# Mutating a nanobody against Hsp15

The target is heat shock protein Hsp15 from Rhodobacterales: MARRAKKGGGTAAPNQNGSPDEDTDSPDSCRIDKWLFYTRFFKTRSLATEMITKGRLRINGQRQPKPGHAVRPGDTLTFPMAKETRVIRVGSIATRRGPAAEAQSHYTDLAPPPDATLSPLE

The starting binder is a 116-residue nanobody: QVQLQESGGGLVQPGGSLRLSCAASGDISSFYLMGWYRQSPGKQRELVATIFRNGRTVHVYSVKGRFTISRENAKNAWYLQMNSLKPEDTGVYYCHALDRSLDGSWGQGTQVTVSS

This is the structural model for those sequences.
């Protein structure tokens, strides 16, 4: 929890707070497009941004087409991926794109994985 | 767009029970998920419980063991049984649904007040 209060900005410029899309983050919020990238739901930030601007993301049940919208712990996210819809509860604010285990520590996956139903006989 | 209407809210003493109902104007068997959110004054709306199309349910940690979501496809309705109510459960409860295209509907909300 406490280590998520920082952006991973060792070499980042001191005036990151002057960069609106990079420096608006805090221990309690960051841009939803960054969060989705940091937590490995999308391989690139641009892919997350594209999903959001197409109006496919809901935060707490409400459509949010702005990729710079702040996400906070306790928010529930609903969005499509490939062949499944993800329903995710935000646990904490990721500050970097770390390994998969670190990424998974930031959220709870509320949607069941499509295990037995992934291979329906069609 | 499907229309949703909550009922069953009210005033109850701590430790009491309420059952919320959400009636939908259309067939709920096609919904991807159906759920309940709540909002206390000054706070963001938060998830309480969800039931998915395949019948799996999820309850947030603060209500686990006390609240139970269920549905009746034949009646186009889903429910929230709330037991062992606490003052912190006070708020407006909204039913919510998403279809498979992620188009969503909200009810108007029903007040739940838990006070001694």

The site consists of target strands and neighbouring loops. The nanobody's first two binding loops, CDR1 and CDR2, meet target Thr85, Val87 and Leu110 to Pro112. CDR3 lies against target Arg58, Arg63 and Thr78, while the framework touches target Asn60, Gly61 and Thr76. Numbering is sequential along each chain, not by antibody convention.

All structures and binding changes here are computed, not measured in the laboratory. Every mutation is in the binder, and each candidate is compared with the baseline, the best design so far.

## Arginine 56 to histidine

Arg56, in CDR2, rests against target Pro112. The candidate carrying histidine is predicted to outperform the starting design and becomes the baseline. His56 touches the same proline. A flat ring may suit that surface, but the contacts do not explain the gain.

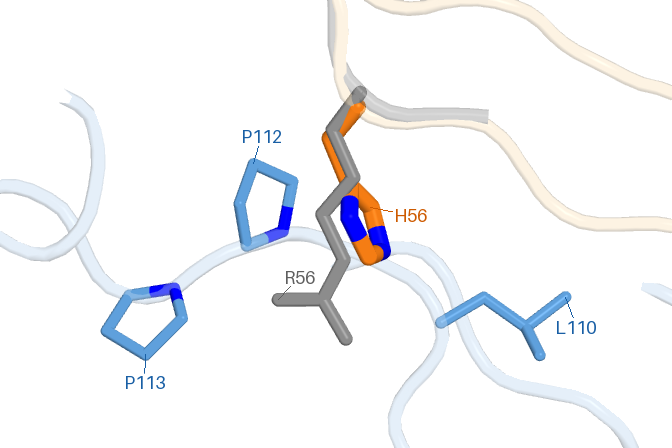
Arginine 56 to histidine near target Leu110, Pro112 and Pro113, with the old side chain gray, the new one orange and target residues blue. These views use one predicted model apiece and draw its polar contacts as dashes; the text counts only contacts that most of the models share.

## Tyrosine 32 to asparagine, isoleucine 51 to phenylalanine, histidine 96 to isoleucine, glycine 104 to asparagine

Tyr32, in CDR1, contacts target Thr85, while Ile51 in CDR2 has no steady partner. In CDR3, His96 meets target Gly61 and Gly104 grazes target Arg58. These mutations greatly weaken predicted binding, and no reliable pose emerges. Losing the ring at 32 may matter, but no mutation is isolated.

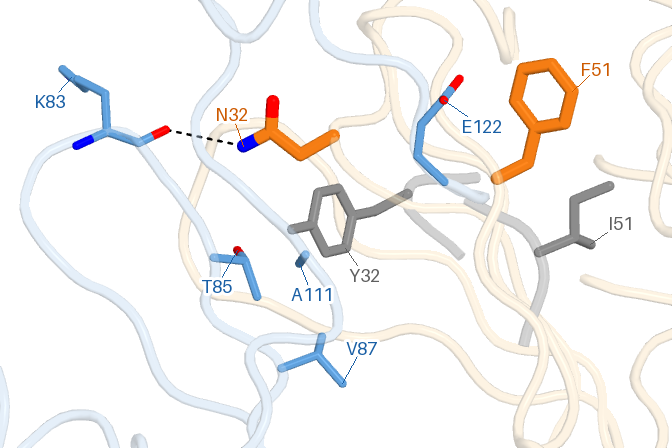
Tyrosine 32 to asparagine and isoleucine 51 to phenylalanine, with target Thr85, Val87 and Ala111.

## Phenylalanine 52 to leucine, asparagine 54 to tryptophan, glycine 55 to serine, leucine 98 to threonine

In CDR2, Phe52 covers target Val87, Leu110, Ala111 and Pro112, Asn54 touches that proline, and Gly55 has no steady contact. Leu98, in CDR3, lies against target Arg58 and Thr78. The prediction is a large regression, with no dependable pose. Shrinking hydrophobic side chains in two separate patches may be responsible.

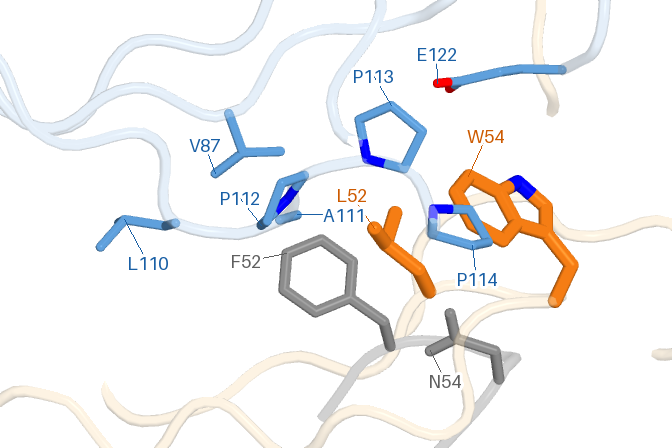
Phenylalanine 52 to leucine and asparagine 54 to tryptophan, with target Val87 and Leu110 to Pro114.

## Leucine 98 to tyrosine

Here only Leu98, beside target Arg58 and Thr78, changes. The candidate is predicted to underperform the baseline by a wide margin and cannot be placed confidently. Tyrosine's long, rigid side chain probably fits poorly in a space that accommodates leucine.

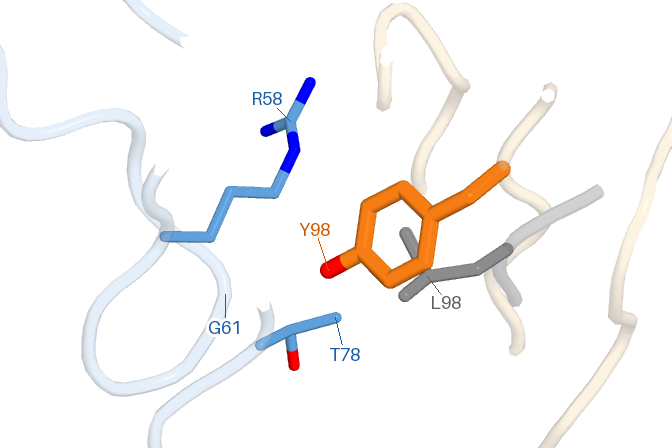
Leucine 98 to tyrosine, with target Arg58, Gly61 and Thr78.

## Tyrosine 32 to phenylalanine, leucine 33 to methionine, valine 58 to tryptophan

In CDR1, Tyr32 contacts target Thr85 and Leu33 only brushes target Val87. Val58, in CDR2, touches target Leu110. Together the mutations improve predicted binding, and all enter the baseline.

Phe32 keeps the old contact and, like Met33, settles against target Val87. Trp58 spans target Leu110 and Arg89, and framework Tyr37 gains a hydrogen bond to the backbone of target Gly61. Broader coverage of nonpolar surface is a plausible reason, although the credit belongs to the set.

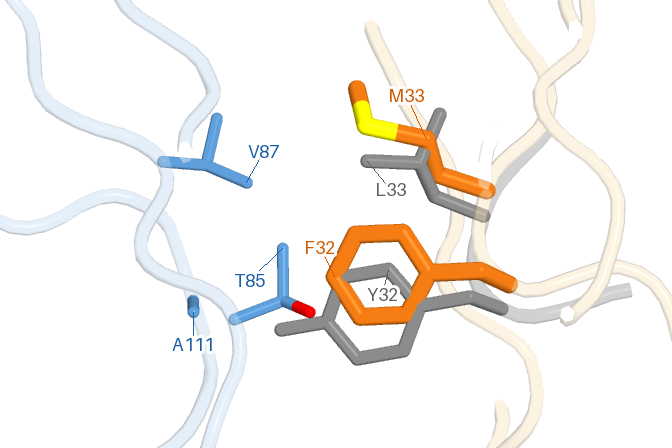
Tyrosine 32 to phenylalanine and leucine 33 to methionine, with target Thr85, Val87 and Ala111.

## Methionine 33 to leucine, methionine 34 to valine, histidine 56 to arginine, tryptophan 58 to aspartate

Met33 touches target Val87, His56 target Pro112, and Trp58 target Arg89 and Leu110. Met34, in CDR1, has no steady partner. The computed result is a steep regression.

The pose shifts, leaving Leu33 and Arg56 with only glancing contacts. Asp58 still touches target Leu110 and forms a salt bridge with target Arg89, but this charge pair apparently cannot make up for the lost packing.

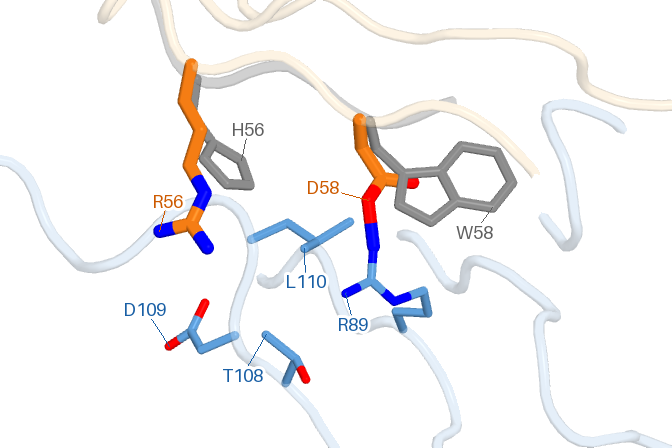
Histidine 56 to arginine and tryptophan 58 to aspartate near target Arg89, Asp109 and Leu110, with the old binder laid onto the new pose.

## Phenylalanine 32 to tyrosine, aspartate 103 to glutamine, glycine 104 to arginine

Phe32 lies on target Thr85 and Val87. In CDR3, Asp103 forms a salt bridge with target Arg63, and Gly104 skims target Arg58. This candidate is predicted to bind far less well and has no reliable pose. Removing an acid and adding a positive charge beside the target's arginines could turn attraction into repulsion.

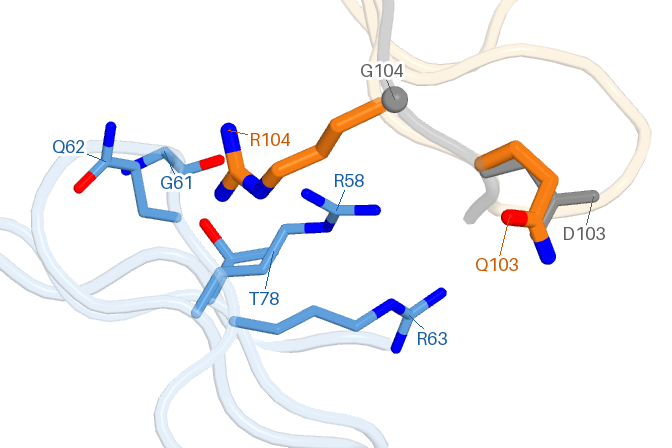
Glycine 104 to arginine and aspartate 103 to glutamine near target Arg58 and Arg63, with the candidate laid onto the earlier design's pose.

## Methionine 33 to leucine, histidine 56 to arginine, tryptophan 58 to serine

The old residues cover target Val87, Pro112, Arg89 and Leu110. Replacing them weakens predicted binding. Leu33 hardly reaches target Val87, Arg56 finds no steady partner, and Ser58 just grazes target Leu110. Tyr37 also loses its hydrogen bond. The thinner packing probably accounts for the decline.

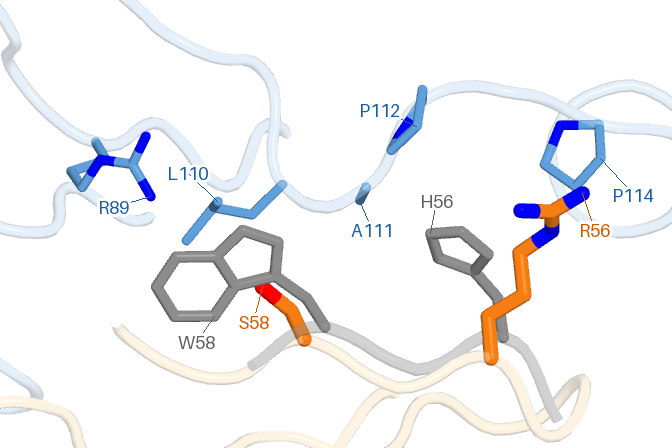
Tryptophan 58 to serine and histidine 56 to arginine, with target Arg89, Leu110 and Pro112.

## Phenylalanine 52 to methionine, tryptophan 58 to phenylalanine, histidine 96 to leucine, glycine 104 to tryptophan

Phe52 and Trp58 flank target Leu110, while His96 and Gly104 lightly touch target Arg58. The prediction is a large step back from the baseline.

The nanobody docks differently. Met52 moves to target Arg89 and Leu110, Phe58 to target Pro73 and Gly74, and Leu96 brushes target Asn60. Trp104 packs broadly and hydrogen-bonds to target Thr78. These new contacts seem a poor exchange for the original arrangement.

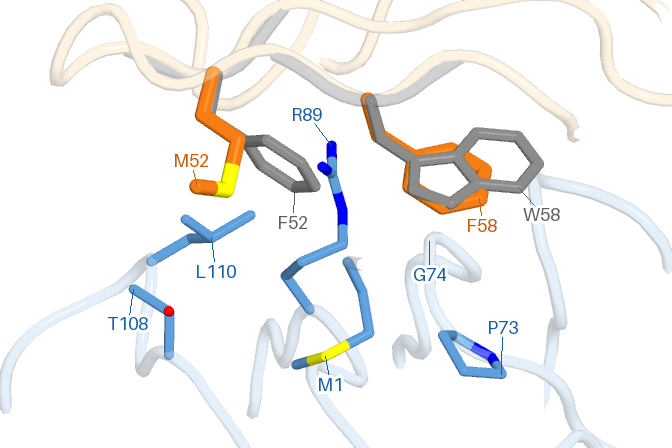
Phenylalanine 52 to methionine and tryptophan 58 to phenylalanine near target Pro73, Gly74, Arg89 and Leu110, with the old binder laid onto the new pose.

## Leucine 102 to glutamine

Leu102, in CDR3, hydrogen-bonds through its backbone to target Arg58 and Arg63 and rests its side chain on target Thr85. The glutamine candidate is predicted to underperform the baseline. The backbone bonds survive, but the side chain now meets target Pro80 instead. A polar amide probably covers this patch less well than leucine.

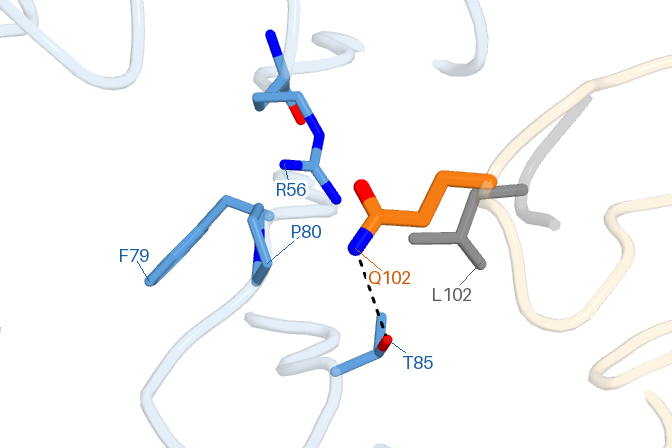
Leucine 102 to glutamine, with target Phe79, Pro80 and Thr85.

## Phenylalanine 52 to arginine, leucine 98 to valine, aspartate 103 to alanine, glycine 104 to serine

Phe52 covers the patch around target Leu110, Leu98 and Gly104 adjoin target Arg58, and Asp103 pairs with target Arg63. The mutations sharply weaken predicted binding, leaving no trustworthy pose. Placing a charge on a hydrophobic patch, shortening residue 98 and removing the salt bridge could each contribute.

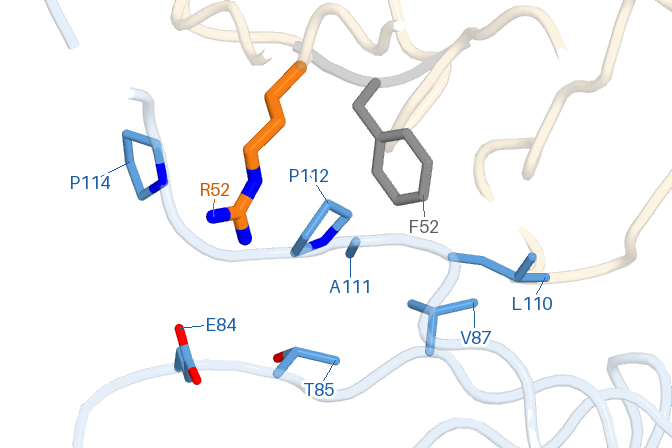
Phenylalanine 52 to arginine, with target Val87, Leu110, Ala111 and Pro112.

## Leucine 98 to alanine, leucine 102 to phenylalanine, glycine 104 to phenylalanine

These CDR3 residues lie along target Arg58, with Leu98 also touching target Thr78 and Leu102 target Thr85. The modelled outcome is a large regression.

In a shifted pose, Ala98 loses steady contact. Both new rings pack around target Thr78, but residue 102 no longer makes its backbone hydrogen bonds. The added bulk may push the loop out of register.

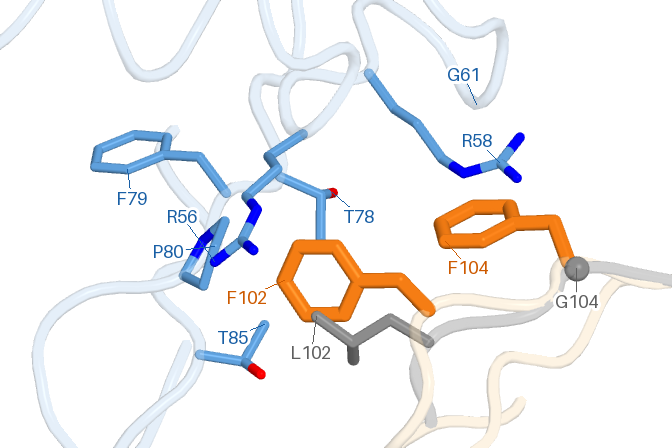
Leucine 102 and glycine 104 to phenylalanine near target Arg58, Thr78 and Pro80, with the old binder laid onto the new pose.

## Phenylalanine 52 to leucine, histidine 56 to asparagine, glycine 104 to glutamine

Phe52 and His56 share target Pro112, and Gly104 brushes target Arg58. This candidate is predicted to fall far below the baseline.

The pose shifts. Leu52 retains only target Ala111, Asn56 loses steady contact, and Gln104 takes over from Leu98 against target Arg58. Phe32 also leaves target Val87, suggesting that the disturbance spreads across the interface.

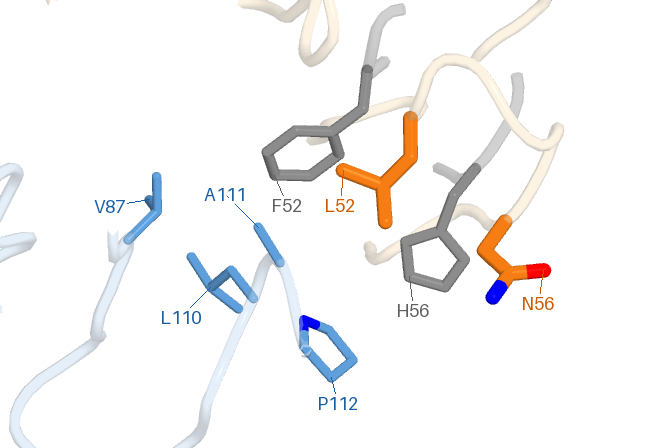
Phenylalanine 52 to leucine and histidine 56 to asparagine, with target Val87 and Leu110 to Pro112.

## Tryptophan 58 to isoleucine

Trp58 lies across target Arg89 and Leu110. Isoleucine greatly weakens predicted binding. It keeps target Leu110 but misses Arg89, and the binder's Tyr37 loses its hydrogen bond. Hydrophobicity alone appears insufficient here: tryptophan's broad ring can also lie against an arginine side chain.

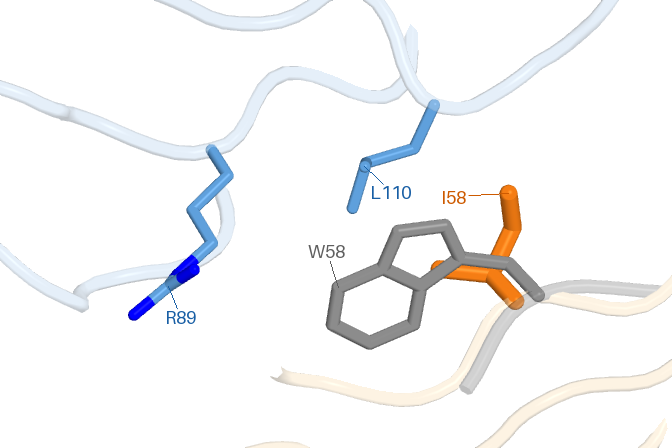
Tryptophan 58 to isoleucine, with target Arg89 and Leu110.

## Phenylalanine 52 to leucine

Phe52, which spans target Val87 and Leu110 to Pro112, now changes alone. The prediction is a severe regression. Leucine touches only target Ala111, suggesting that the patch needs the ring's breadth. This mutation could by itself explain the earlier candidates that carried it.

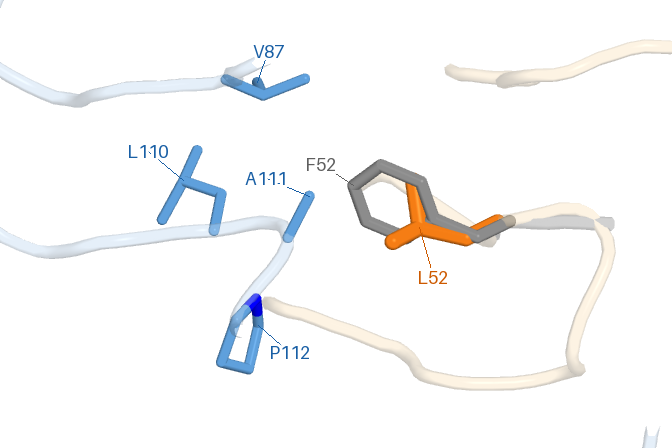
Phenylalanine 52 to leucine, with target Val87, Leu110, Ala111 and Pro112.

## Leucine 98 to aspartate

Leu98 sits against target Arg58 and Thr78. With aspartate, the candidate is predicted to bind far more weakly, and no confident placement results. A nearby arginine does not guarantee a place for an acid. Together with the tyrosine result, this suggests that both leucine's shape and its nonpolar character matter.

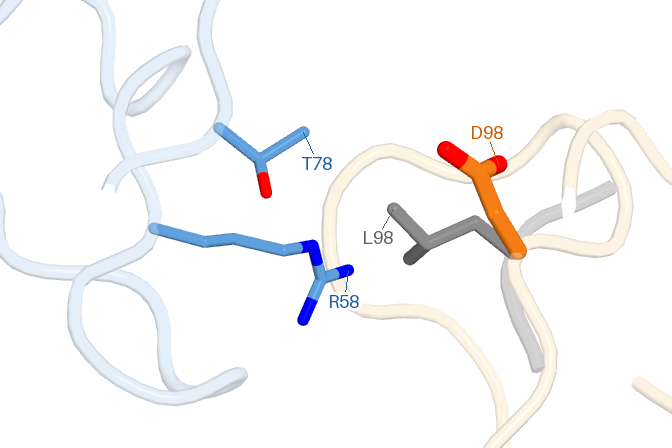
Leucine 98 to aspartate near target Arg58 and Thr78, with the candidate laid onto the earlier design's pose.

## Arginine 53 to glycine, asparagine 54 to serine, histidine 56 to arginine, aspartate 103 to glutamate

In CDR2, Arg53 has no steady partner, Asn54 grazes target Pro112 and His56 rests on it. Asp103 pairs with target Arg63. The mutations improve predicted binding, and this candidate becomes the baseline.

Gly53 and Ser54 make no steady contact, and Glu103 preserves the salt bridge. Arg56 touches target Pro112 and adds a hydrogen bond to the backbone of target Leu110. Since histidine was favored earlier, arginine's value may depend on its neighbours, but no mutation here is isolated.

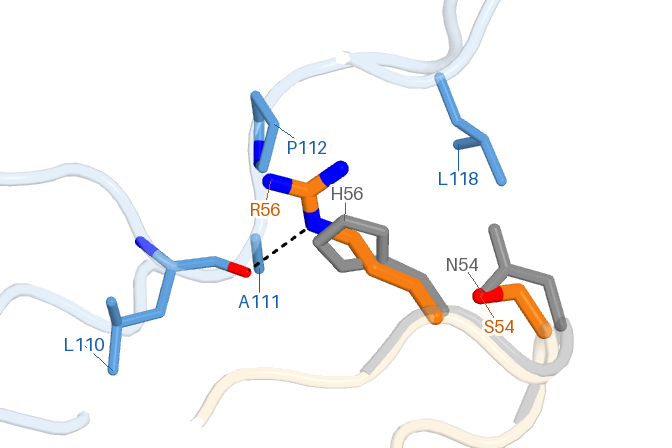
Histidine 56 to arginine and asparagine 54 to serine, with target Leu110, Pro112 and Leu118.

## Tryptophan 58 to alanine

Trp58 still covers target Arg89 and Leu110. The computed result with alanine is a regression. Ala58 scarcely reaches target Leu110, and a new contact between His96 and target Arg58 apparently does not compensate. The drop is smaller than with isoleucine, though from a different baseline, so size alone may not rank the replacements.

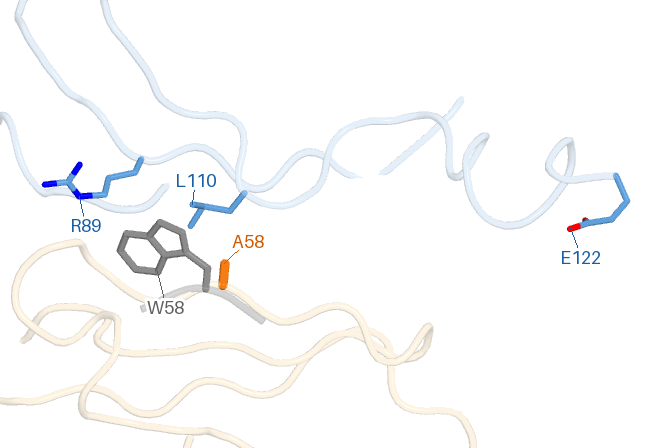
Tryptophan 58 to alanine, with target Arg89 and Leu110.

## The resulting design

The best design overall is the candidate that introduces Gly53, Ser54 and Glu103: QVQLQESGGGLVQPGGSLRLSCAASGDISSFFMMGWYRQSPGKQRELVATIFGSGRTWHVYSVKGRFTISRENAKNAWYLQMNSLKPEDTGVYYCHALDRSLEGSWGQGTQVTVSS

It also carries Phe32, Met33 and Trp58, while position 56 has returned to arginine. It is predicted to bind far better than the starting nanobody, with a confidently modelled interface.

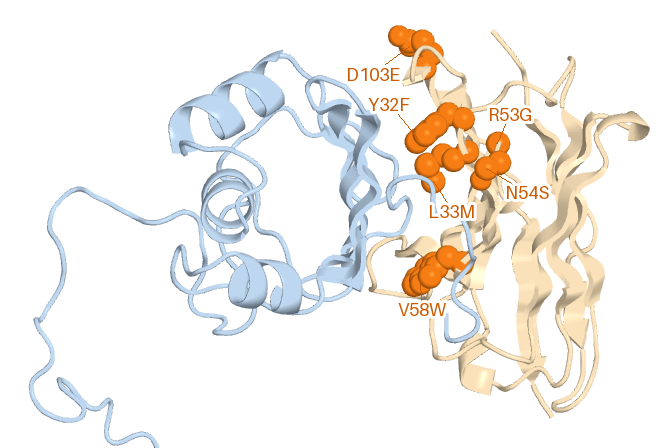
The final complex, with the target pale blue, the binder pale orange and side chains that differ from the start as orange spheres.

## What this target wants from a binder

The predictions favor broad aromatic side chains in CDR2: Phe52 over target Val87, Leu110 and Ala111, and Trp58 across target Arg89 and Leu110. In CDR3 they favor Leu98 against target Arg58 and Leu102 against target Thr85. Single mutations support all four choices.

Evidence from grouped mutations also favors nonpolar Phe32 and Met33 at target Val87, and an acid at 103 facing target Arg63. Position 56 accepts histidine or arginine against target Pro112, depending on context.

The predictions argue against shrinking the rings at 52 and 58, placing a bulky ring or an acid at 98, or a polar amide at 102. Every candidate that replaces Gly104 also fares much worse, though always with other mutations present. Above all, they favor preserving close packing over trading it for a new charge pair or for contacts that displace the binder.